The starting design is an 86-residue helical minibinder set against the FeS cluster biogenesis domain-containing protein from Priestia koreensis. All structures here are computed, and every change in binding is a prediction rather than a measurement.

Target sequence: MMKVTERAANYVQALHQELGEEGFLRIRIKSECCNQYQYSFSLALSPQDGDVTEEISGITVLVNQADWRYMKDIKVDVVDGEFIVHNPHPLLSL

Starting design: GPLTPAEERREESERIIAELIEEGKKGPDAEEAKRTAAQMSRSEPLRLKLLLEYKLEKLEAEGDPADAPKIAAMRIVIRILRAAAQ

Predicted structure:
């Protein structure tokens, strides 16, 4: 099950408050490096067809269905203005 | 009444973003634009990048051809902020 820390949820909520809109956090797998995924983050306007939508810690997270099986158990945090992701499932394609 | 902390942050962000867009309109001069973006985004380049990307997506969805120069400038700034946020 995906987890979002209170720090990450507060960071995202503050961004949406700043925009004056409720919104979405989109998470993508950007690339593979060193037996791990690299992730990218964006504030999305709306869900797209094929998105998995999860309500976590008071924010709405969007992940493309194609990526979901690799991301469904990640833990998302924000420390010093940077997203930190922990994925308990190792990347096995060395 | 007075502005809330979130409203004050929004106004500051709008001002900084507007200045960055004006720098982006000067073209892709990598060193000058990098210096300016780094100075203006000193401690929060990720926050500014996320906000600017959201605003770009909204402009692209509206599809007004008059926004093309602004959109091009925003893409230049986003590239710089993305590098700064690493």
């Amino acid at each position: 099950m995906m987890k979002v820390t209170e720090r990450a949820a507060n960071y995202v909520q503050a961004l949406h408050q700043e925009l004056g809109e409720e919104g979405f956090l989109r998470i993508r797998i950007k690339s593979e490096c060193c037996n791990q995924y690299q992730y990218s983050f964006s504030l999305a306007l709306s869900p797209q067809d094929g998105d998995v939508t999860e309500e976590i810690s008071g924010i709405t997270v969007l992940v493309n269905q194609a990526d979901w099986r690799y991301m469904k158990d990640i833990k998302v945090d924000v420390v010093d203005g940077e997203f930190i992701v922990h994925n308990p499932h190792p990347l096995l394609s060395l | 009444g007075p502005l809330t902390p979130a409203e004050e942050r929004r106004e500051e962000s709008e001002r900084i973003i507007a200045e960055l867009i004006e720098e982006g309109k000067k073209g892709p001069d990598a060193e000058e634009a990098k210096r300016t973006a780094a100075q203006m985004s000193r401690s929060e380049p990720l926050r500014l990048k996320l906000l600017l990307e959201y605003k770009l997506e909204k402009l692209e969805a509206e599809g007004d051809p008059a926004d093309a120069p602004k959109i091009a400038a925003m893409r230049i700034v986003i590239r710089i902020l993305r590098a700064a946020a690493q």

Binder helix 3 makes most of the contact. Its Leu46, Leu50, Leu51 and Tyr54 cover a largely hydrophobic target surface that includes Tyr11, Leu15, Leu19, Leu43, Leu45 and Phe83. Binder Arg47 and Lys58 form salt bridges with target Glu18 and Glu21, respectively. From binder helix 1, Arg10 and Ser13 also reach Glu18. Each swap below is made in the binder and compared with the working design, the best so far.

## Design 1: Glu31Pro

Glu31, in helix 2, makes no steady contact with the target. With proline there, predicted affinity is about the same. Pro31 is also clear of the interface, which probably explains the indifference, and the starting design stays in place.

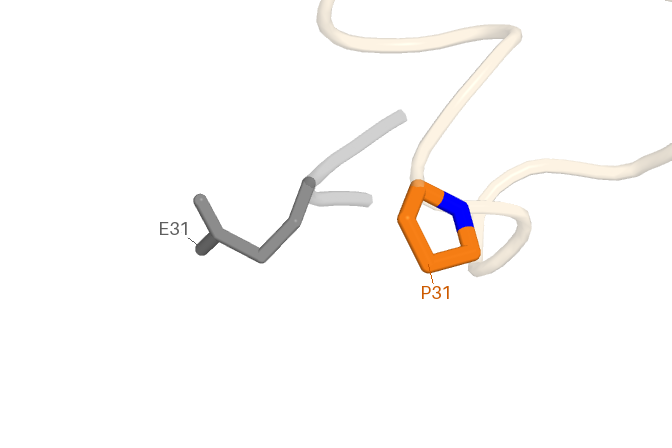
Glu31Pro, with the old binder laid onto the new pose and no target residue near enough to draw; close-ups show the old side chain in gray, the new in orange and target residues in blue. Each close-up shows one of several predicted models, with close polar atoms joined by dashes; the text follows the consensus of the predictions, so the two can differ.

## Design 2: Leu51Glu

Leu51, in helix 3, rests against target Leu15, Glu18 and Leu19. Glutamate is expected to hurt badly, and the swap is dropped. The binder can no longer be placed with confidence, so new contacts cannot be read. A carboxylate here would likely be buried against leucines and repelled by Glu18.

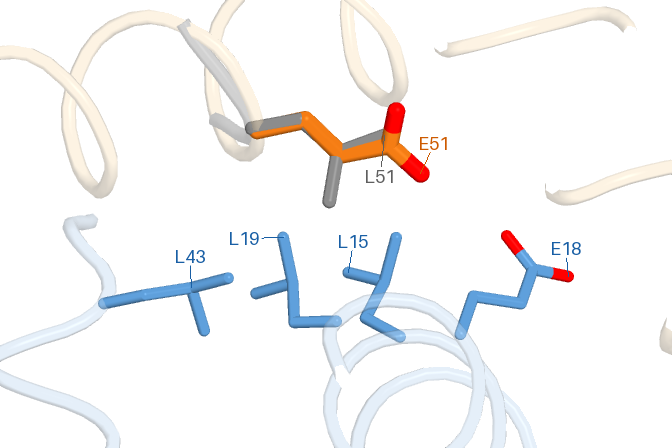
Leu51Glu with target Leu15, Glu18, Leu19 and Leu43.

## Design 3: Lys49Arg

Lys49, in helix 3, only grazes target Phe41. Arginine leaves the score essentially level and is not kept. It grazes Phe41 too, while binder Leu46 gains target Gly81 and binder Leu50 loses target Phe83. Such a marginal position probably cannot distinguish two long cations.

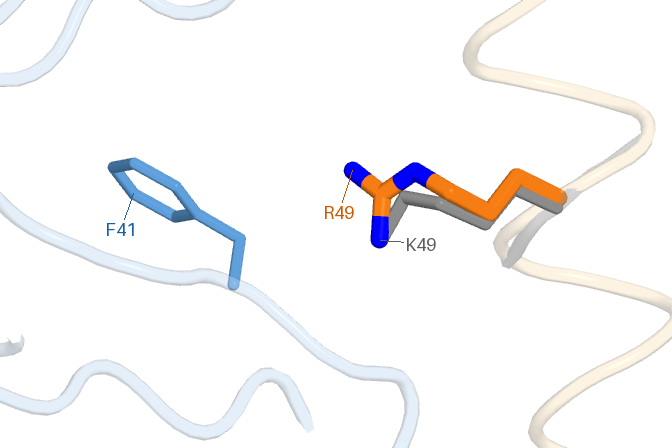
Lys49Arg with target Phe41.

## Design 4: Lys26Gly

Lys26 sits in helix 1 with no lasting target contact. The swap has no clear predicted effect and is set aside. Glycine makes no contact either, and any added flexibility seems not to reach the interface.

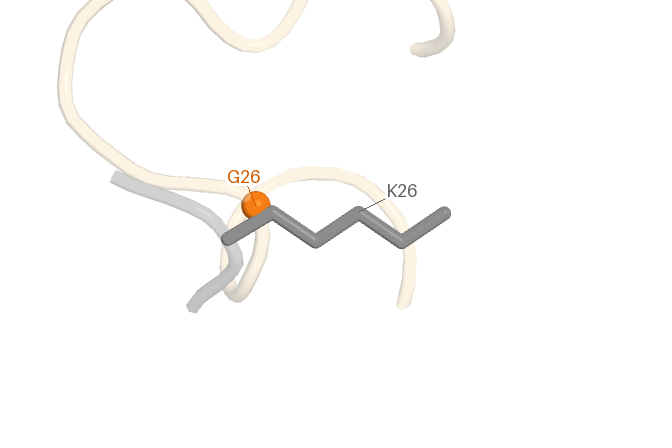
Lys26Gly, with no target residue close enough to draw.

## Design 5: Pro45Ala

Pro45 lies early in helix 3 and has no steady partner on the target. Alanine is predicted to stabilize the complex, and this becomes the working design.

Ala45 makes no contact itself, but its neighbors shift. Binder Arg42 gains a salt bridge with target Glu82, and binder Ser43 settles against target Gly81. Meanwhile, binder Leu46 loses Glu82 and Phe83, and binder Leu50 loses target Ser42. Alanine restores the backbone NH that proline lacks, which may let this end of the helix form and seat more favorably.

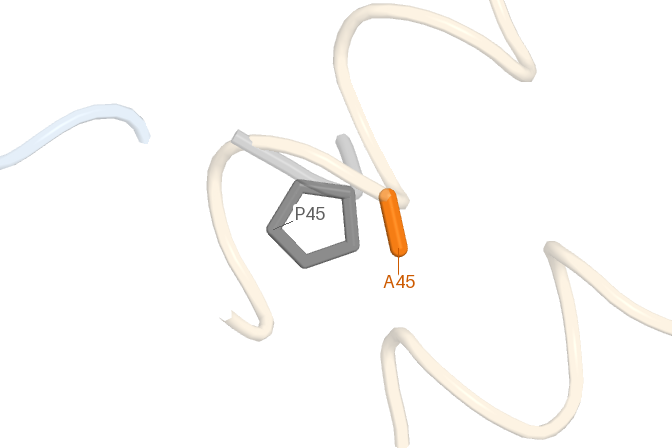
Pro45Ala, with no target residue within drawing range.

## Design 6: Arg42Lys

Binder Arg42, in helix 3, now pairs with target Glu82. Predicted affinity hardly moves with lysine, so arginine stays. Lys42 holds no steady contact, suggesting that this salt bridge is worth little and does not by itself explain the gain from Pro45Ala.

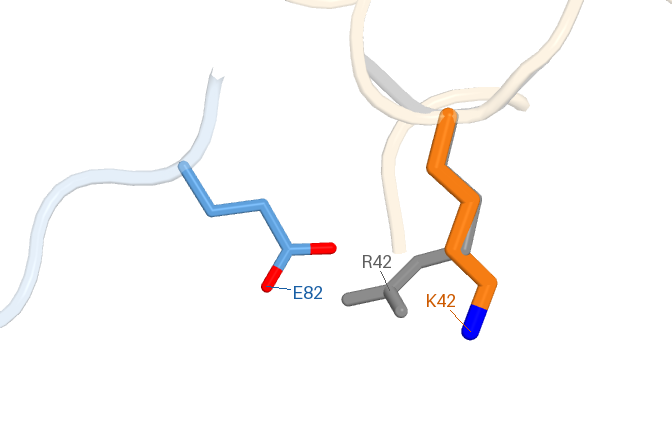
Arg42Lys with target Glu82.

## Design 7: Glu31Pro/Ser43Ala/Ala83Glu

Binder Ser43, in helix 3, lies against target Gly81, while Glu31 in helix 2 and Ala83 in helix 4 have no steady contacts. The combination is superior by the score, and all three swaps are carried forward.

Ala43 still meets Gly81, and Pro31 and Glu83 remain off the interface, so the contacts do not explain the gain. Alanine favors a helix more than serine does, which could contribute. Glu31Pro was neutral alone in the starting design, but no single swap can be credited here.

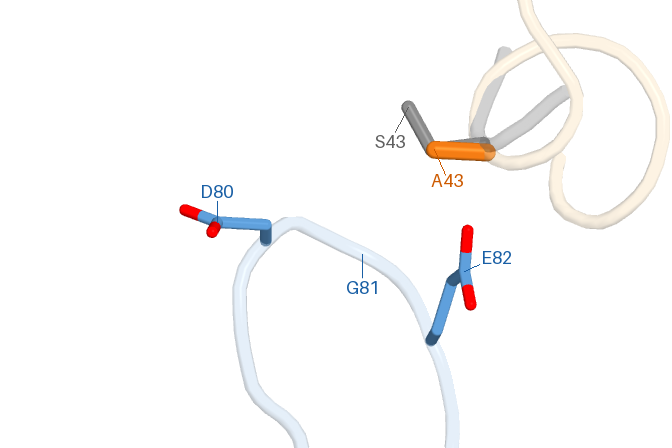
Ser43Ala with target Asp80, Gly81 and Glu82.

## Design 8: Arg47Glu/Leu50Val/Glu53Asn

All three positions are in helix 3. Arg47 lies on target Leu15 and pairs with Glu18, Leu50 contacts target Leu15, Ser42 and Leu43, and Glu53 brushes target Phe41 and Ser42. Predicted affinity falls steeply, and the set is discarded.

No reliable binding pose emerges. Glu47 would turn attraction to Glu18 into repulsion, valine would fill less of the hydrophobic surface, and both valine and asparagine are poorer helix formers. These are plausible causes, but their shares cannot be separated.

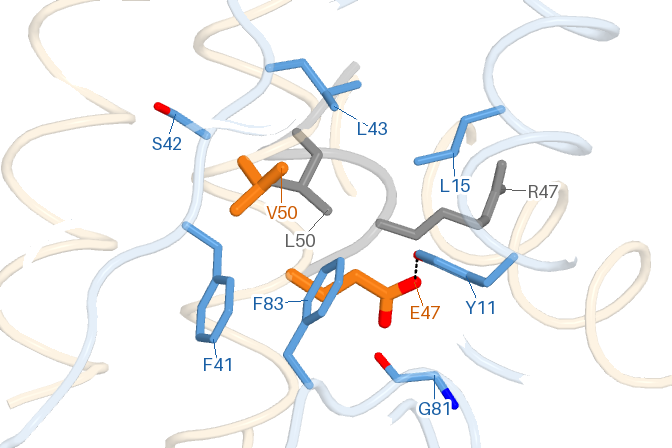
Leu50Val and Arg47Glu with target Tyr11, Leu15, Phe41, Ser42, Leu43, Gly81 and Phe83.

## Design 9: Lys58Pro

Lys58, late in helix 3, forms a salt bridge with target Glu21 and leans on target Leu45. The swap is predicted to destabilize the complex and is not kept.

Pro58 loses the salt bridge and only skims Leu45. Farther along the interface, binder Ala43 leaves target Gly81 and binder Leu46 picks up Glu82. The cost could come from the missing charge, from proline distorting the helix, or from both.

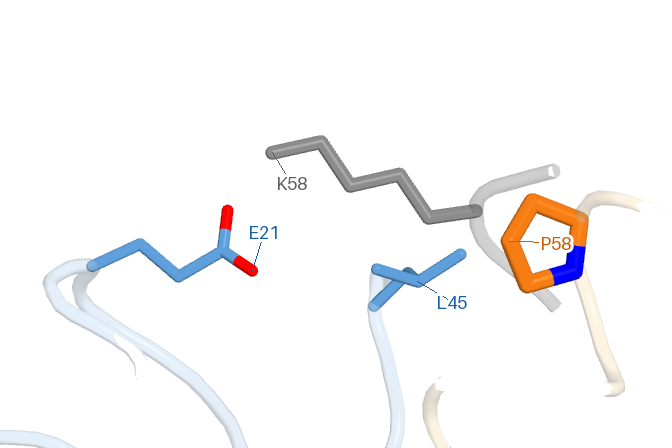
Lys58Pro with target Glu21 and Leu45.

## Design 10: Glu57Arg

Glu57, in helix 3, packs against target Leu45 and hydrogen-bonds to its backbone. Reversing the charge is expected neither to help nor to hurt, so glutamate remains.

Arg57 keeps the packing without the hydrogen bond. Among other shifts, binder Arg9 gains a salt bridge with target Glu18, and binder Leu50 trades target Leu43 for Tyr11. Either the hydrogen bond matters little or these changes offset its loss.

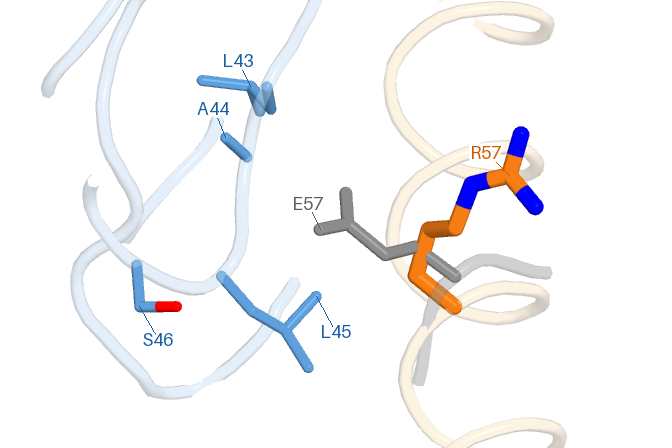
Glu57Arg with target Leu43, Ala44, Leu45 and Ser46.

## Design 11: Ser13Asn/Lys49Ala/Glu57Asn

Ser13, in helix 1, hydrogen-bonds to target Glu18. In helix 3, Lys49 grazes target Phe41, and Glu57 holds target Leu45 through packing and a backbone hydrogen bond. Together the swaps score about even with the working design and are not adopted.

Asn13 preserves the bond to Glu18, Ala49 loses touch with the target, and Asn57 keeps only the packing. Elsewhere, binder Arg82 gains a hydrogen bond to the Phe41 backbone, binder Lys58 packs against Glu21, and binder Tyr54 loses target Ala44. These positions look tolerant, though opposing effects could be cancelling.

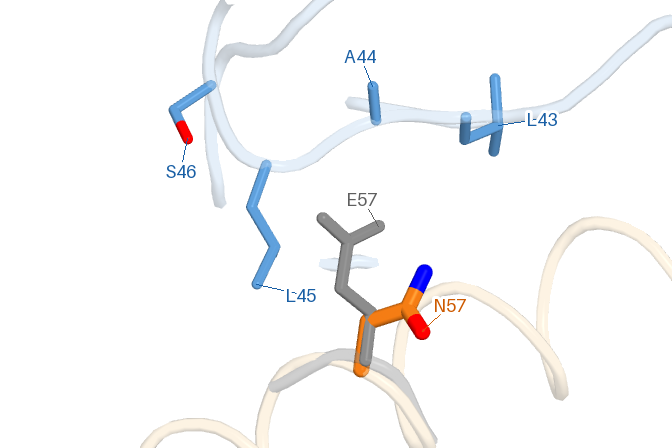
Glu57Asn with target Leu43, Ala44, Leu45 and Ser46.

## Design 12: Glu62Ala

Glu62, at the end of helix 3, does not steadily touch the target. Predicted affinity holds level with alanine, and the working design is unchanged. Ala62 is equally uninvolved, and new packing of binder Lys58 against target Glu21 apparently adds little.

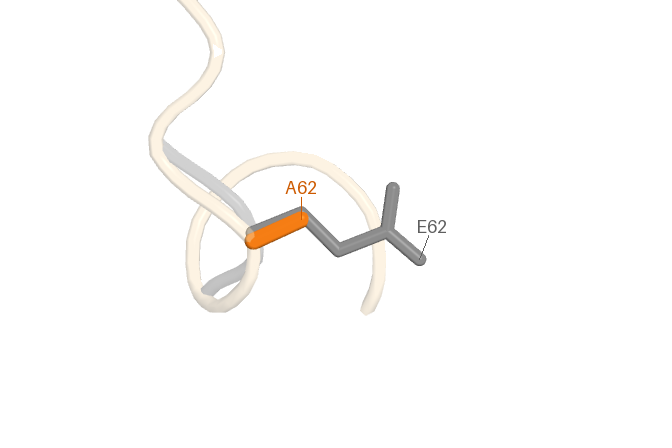
Glu62Ala, with no target residue near enough to show.

## Design 13: Glu14Asp

Glu14, in helix 1, has no regular target partner. By the score, aspartate is neither superior nor inferior, and it is left out. It keeps the charge and also makes no contact, so there is probably little for the interface to notice.

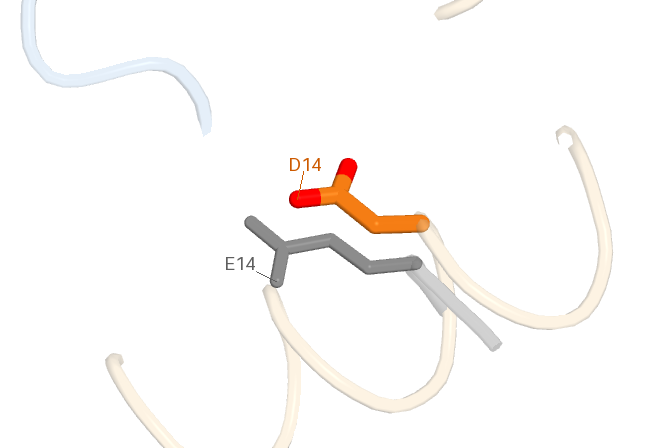
Glu14Asp, with no target residue in drawing range.

## Design 14: Thr36Phe

Thr36 sits in helix 2 without steady target contact. Phenylalanine makes no appreciable difference to the prediction and is not retained. The larger ring still finds no target surface, which likely explains why the added hydrophobicity earns nothing.

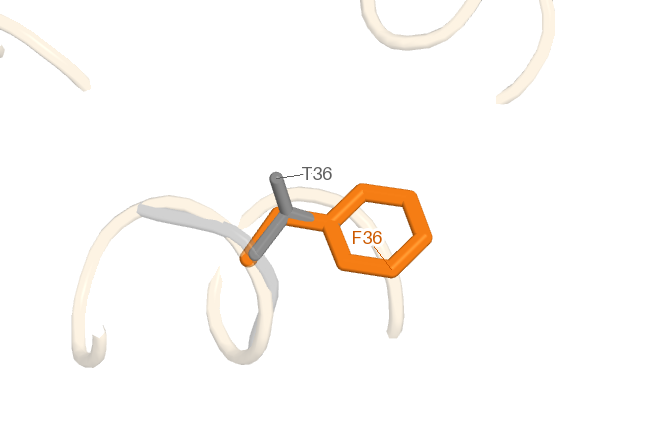
Thr36Phe, with no target residue close enough to appear.

## Design 15: Ala43Gly/Leu46Phe/Tyr54Arg

In helix 3, Ala43 meets target Gly81, and Leu46 is once again against target Phe83. Tyr54 spreads across target Leu19, Glu21, Leu43, Ala44 and Leu45, hydrogen-bonding to Glu21. This design is inferior by the score and is dropped.

Gly43 makes only glancing contacts, while Phe46 reaches target Phe41 as well as Phe83. Arg54 keeps the leucines and forms a salt bridge with Glu21 but loses Ala44, and binder Glu57 loses its hydrogen bond to Leu45. Arginine may cover this surface less well than a flat ring, and glycine may loosen the helix, but no swap is isolated.

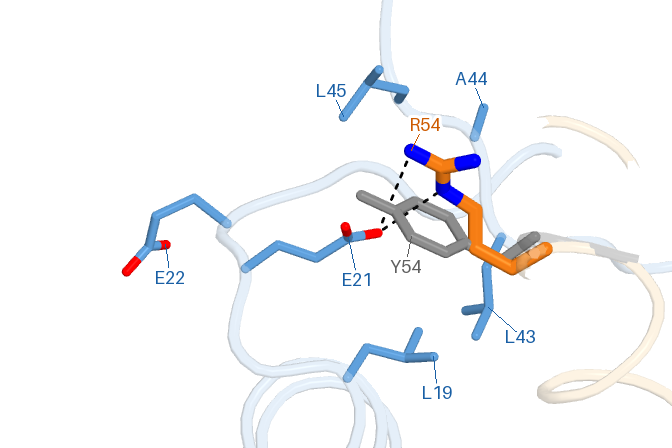
Tyr54Arg with target Leu19, Glu21, Glu22, Leu43, Ala44 and Leu45.

## Design 16: Pro69Ser

Pro69, in helix 4, is off the interface. Serine leaves predicted binding much as it was and is not carried forward. Ser69 makes no contact either. Unlike Pro45, this proline lies outside the main binding helix, which may be why replacing it does so little.

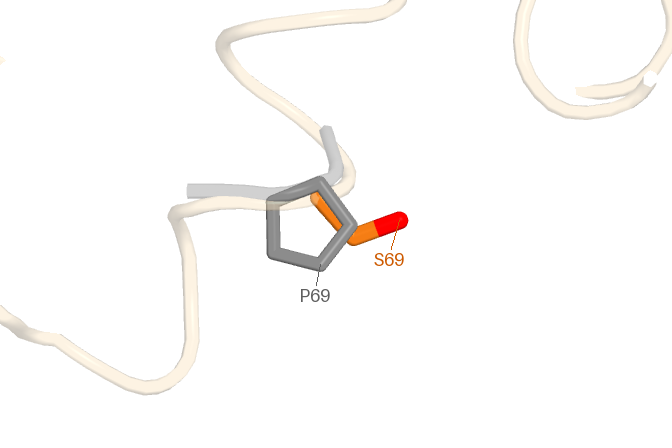
Pro69Ser, with no target residue near enough to draw.

## Design 17: Ile17Phe

Ile17, in helix 1, makes no steady target contact. Predicted affinity rises with phenylalanine, which joins the working design.

Phe17 has no steady target contact either, but binder Ala6, earlier in the same helix, now packs against target Gln17. The ring may change how helix 1 sits within the binder and so how it meets the target, though the contacts alone do not establish that.

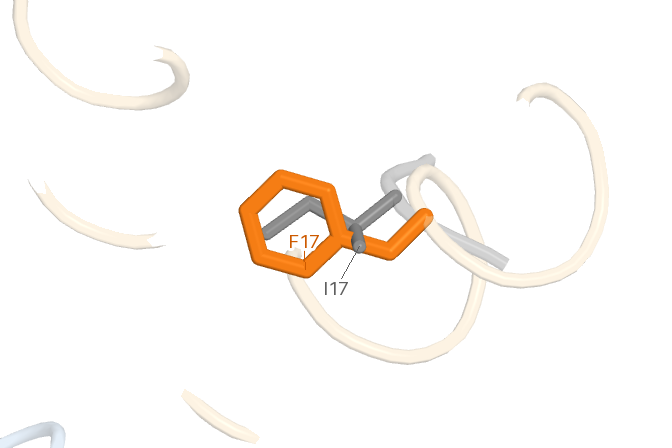
Ile17Phe, with no target residue close enough to show.

## Design 18: Lys49Tyr

Lys49, in helix 3, still just brushes target Phe41. Tyrosine is predicted to leave the complex about as stable, so lysine stays. The new ring only skims Phe41, although binder Lys58 regains contact with target Leu45. Position 49 seems too peripheral for useful aromatic packing.

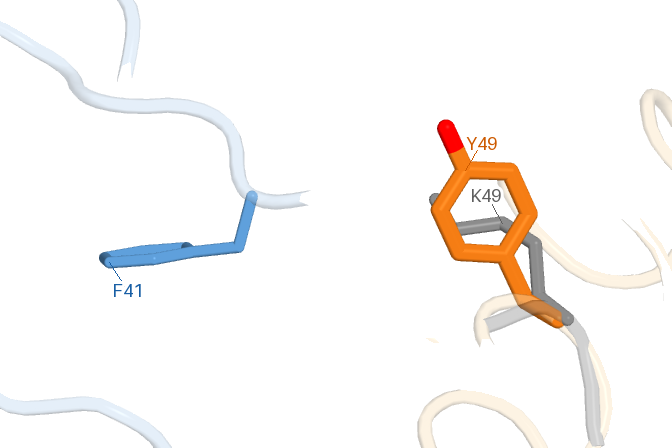
Lys49Tyr with target Phe41.

## Design 19: Ala6Ile

Ala6, in helix 1, rests against target Gln17. No real change in binding is expected from isoleucine, and alanine is retained. Ile6 keeps the contact, while binder Arg10 gains a hydrogen bond to the backbone of target Glu18 and binder Leu51 loses its packing on Glu18. Extra hydrophobic bulk probably has little to gain against polar Gln17.

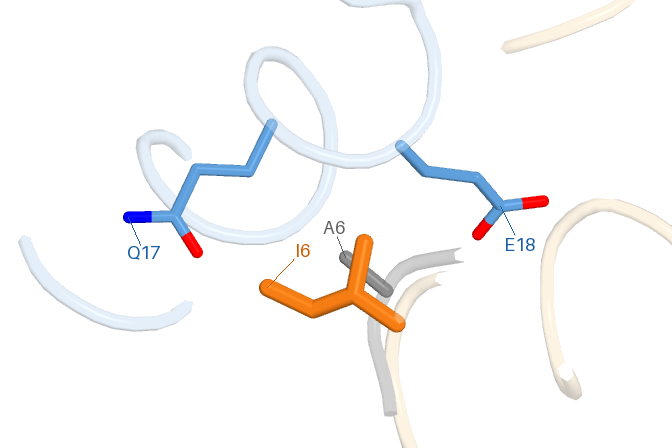
Ala6Ile with target Gln17 and Glu18.

## The resulting design

The best overall is design 17, which carries Ile17Phe/Glu31Pro/Ser43Ala/Pro45Ala/Ala83Glu. Its predicted affinity is far above that of the start, and its interface is modelled with confidence. Of the changed residues, only Ala43 steadily touches the target.

Final sequence: GPLTPAEERREESERIFAELIEEGKKGPDAPEAKRTAAQMSRAEALRLKLLLEYKLEKLEAEGDPADAPKIAAMRIVIRILREAAQ

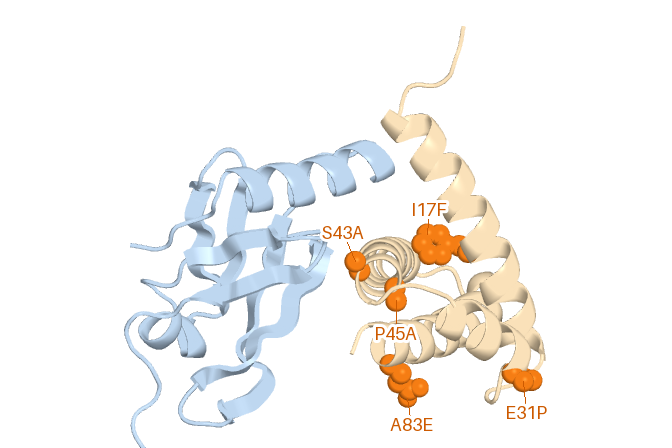
The whole final complex, with the target in pale blue, the binder in pale orange and side chains that differ from the start as orange spheres.

## What this target wants

The predictions favor a binder helix that lays hydrophobic side chains over target Leu15, Leu19, Leu43 and Leu45. Binder Leu51 has the clearest support. Leu50 and the aromatic, hydrogen-bonding Tyr54 belong to the same face, as does Leu46 against target Phe83, though these were only changed in combinations.

Around that face, the predictions favor positive or hydrogen-bonding partners for the target's glutamates: binder Arg47 and a small polar residue at 13 for Glu18, and binder Lys58 for Glu21. The salt bridge to target Glu82 looks optional, and binder positions 6, 49 and 57 tolerate varied side chains.

The predicted gains seem to come from supporting this interface, with alanine at binder position 45, phenylalanine at 17, and the Pro31, Ala43 and Glu83 set. The changes to avoid are an acid at 51, proline at 58, and the combinations that reverse the charge at 47 while shrinking 50, or replace Tyr54 while putting glycine at 43.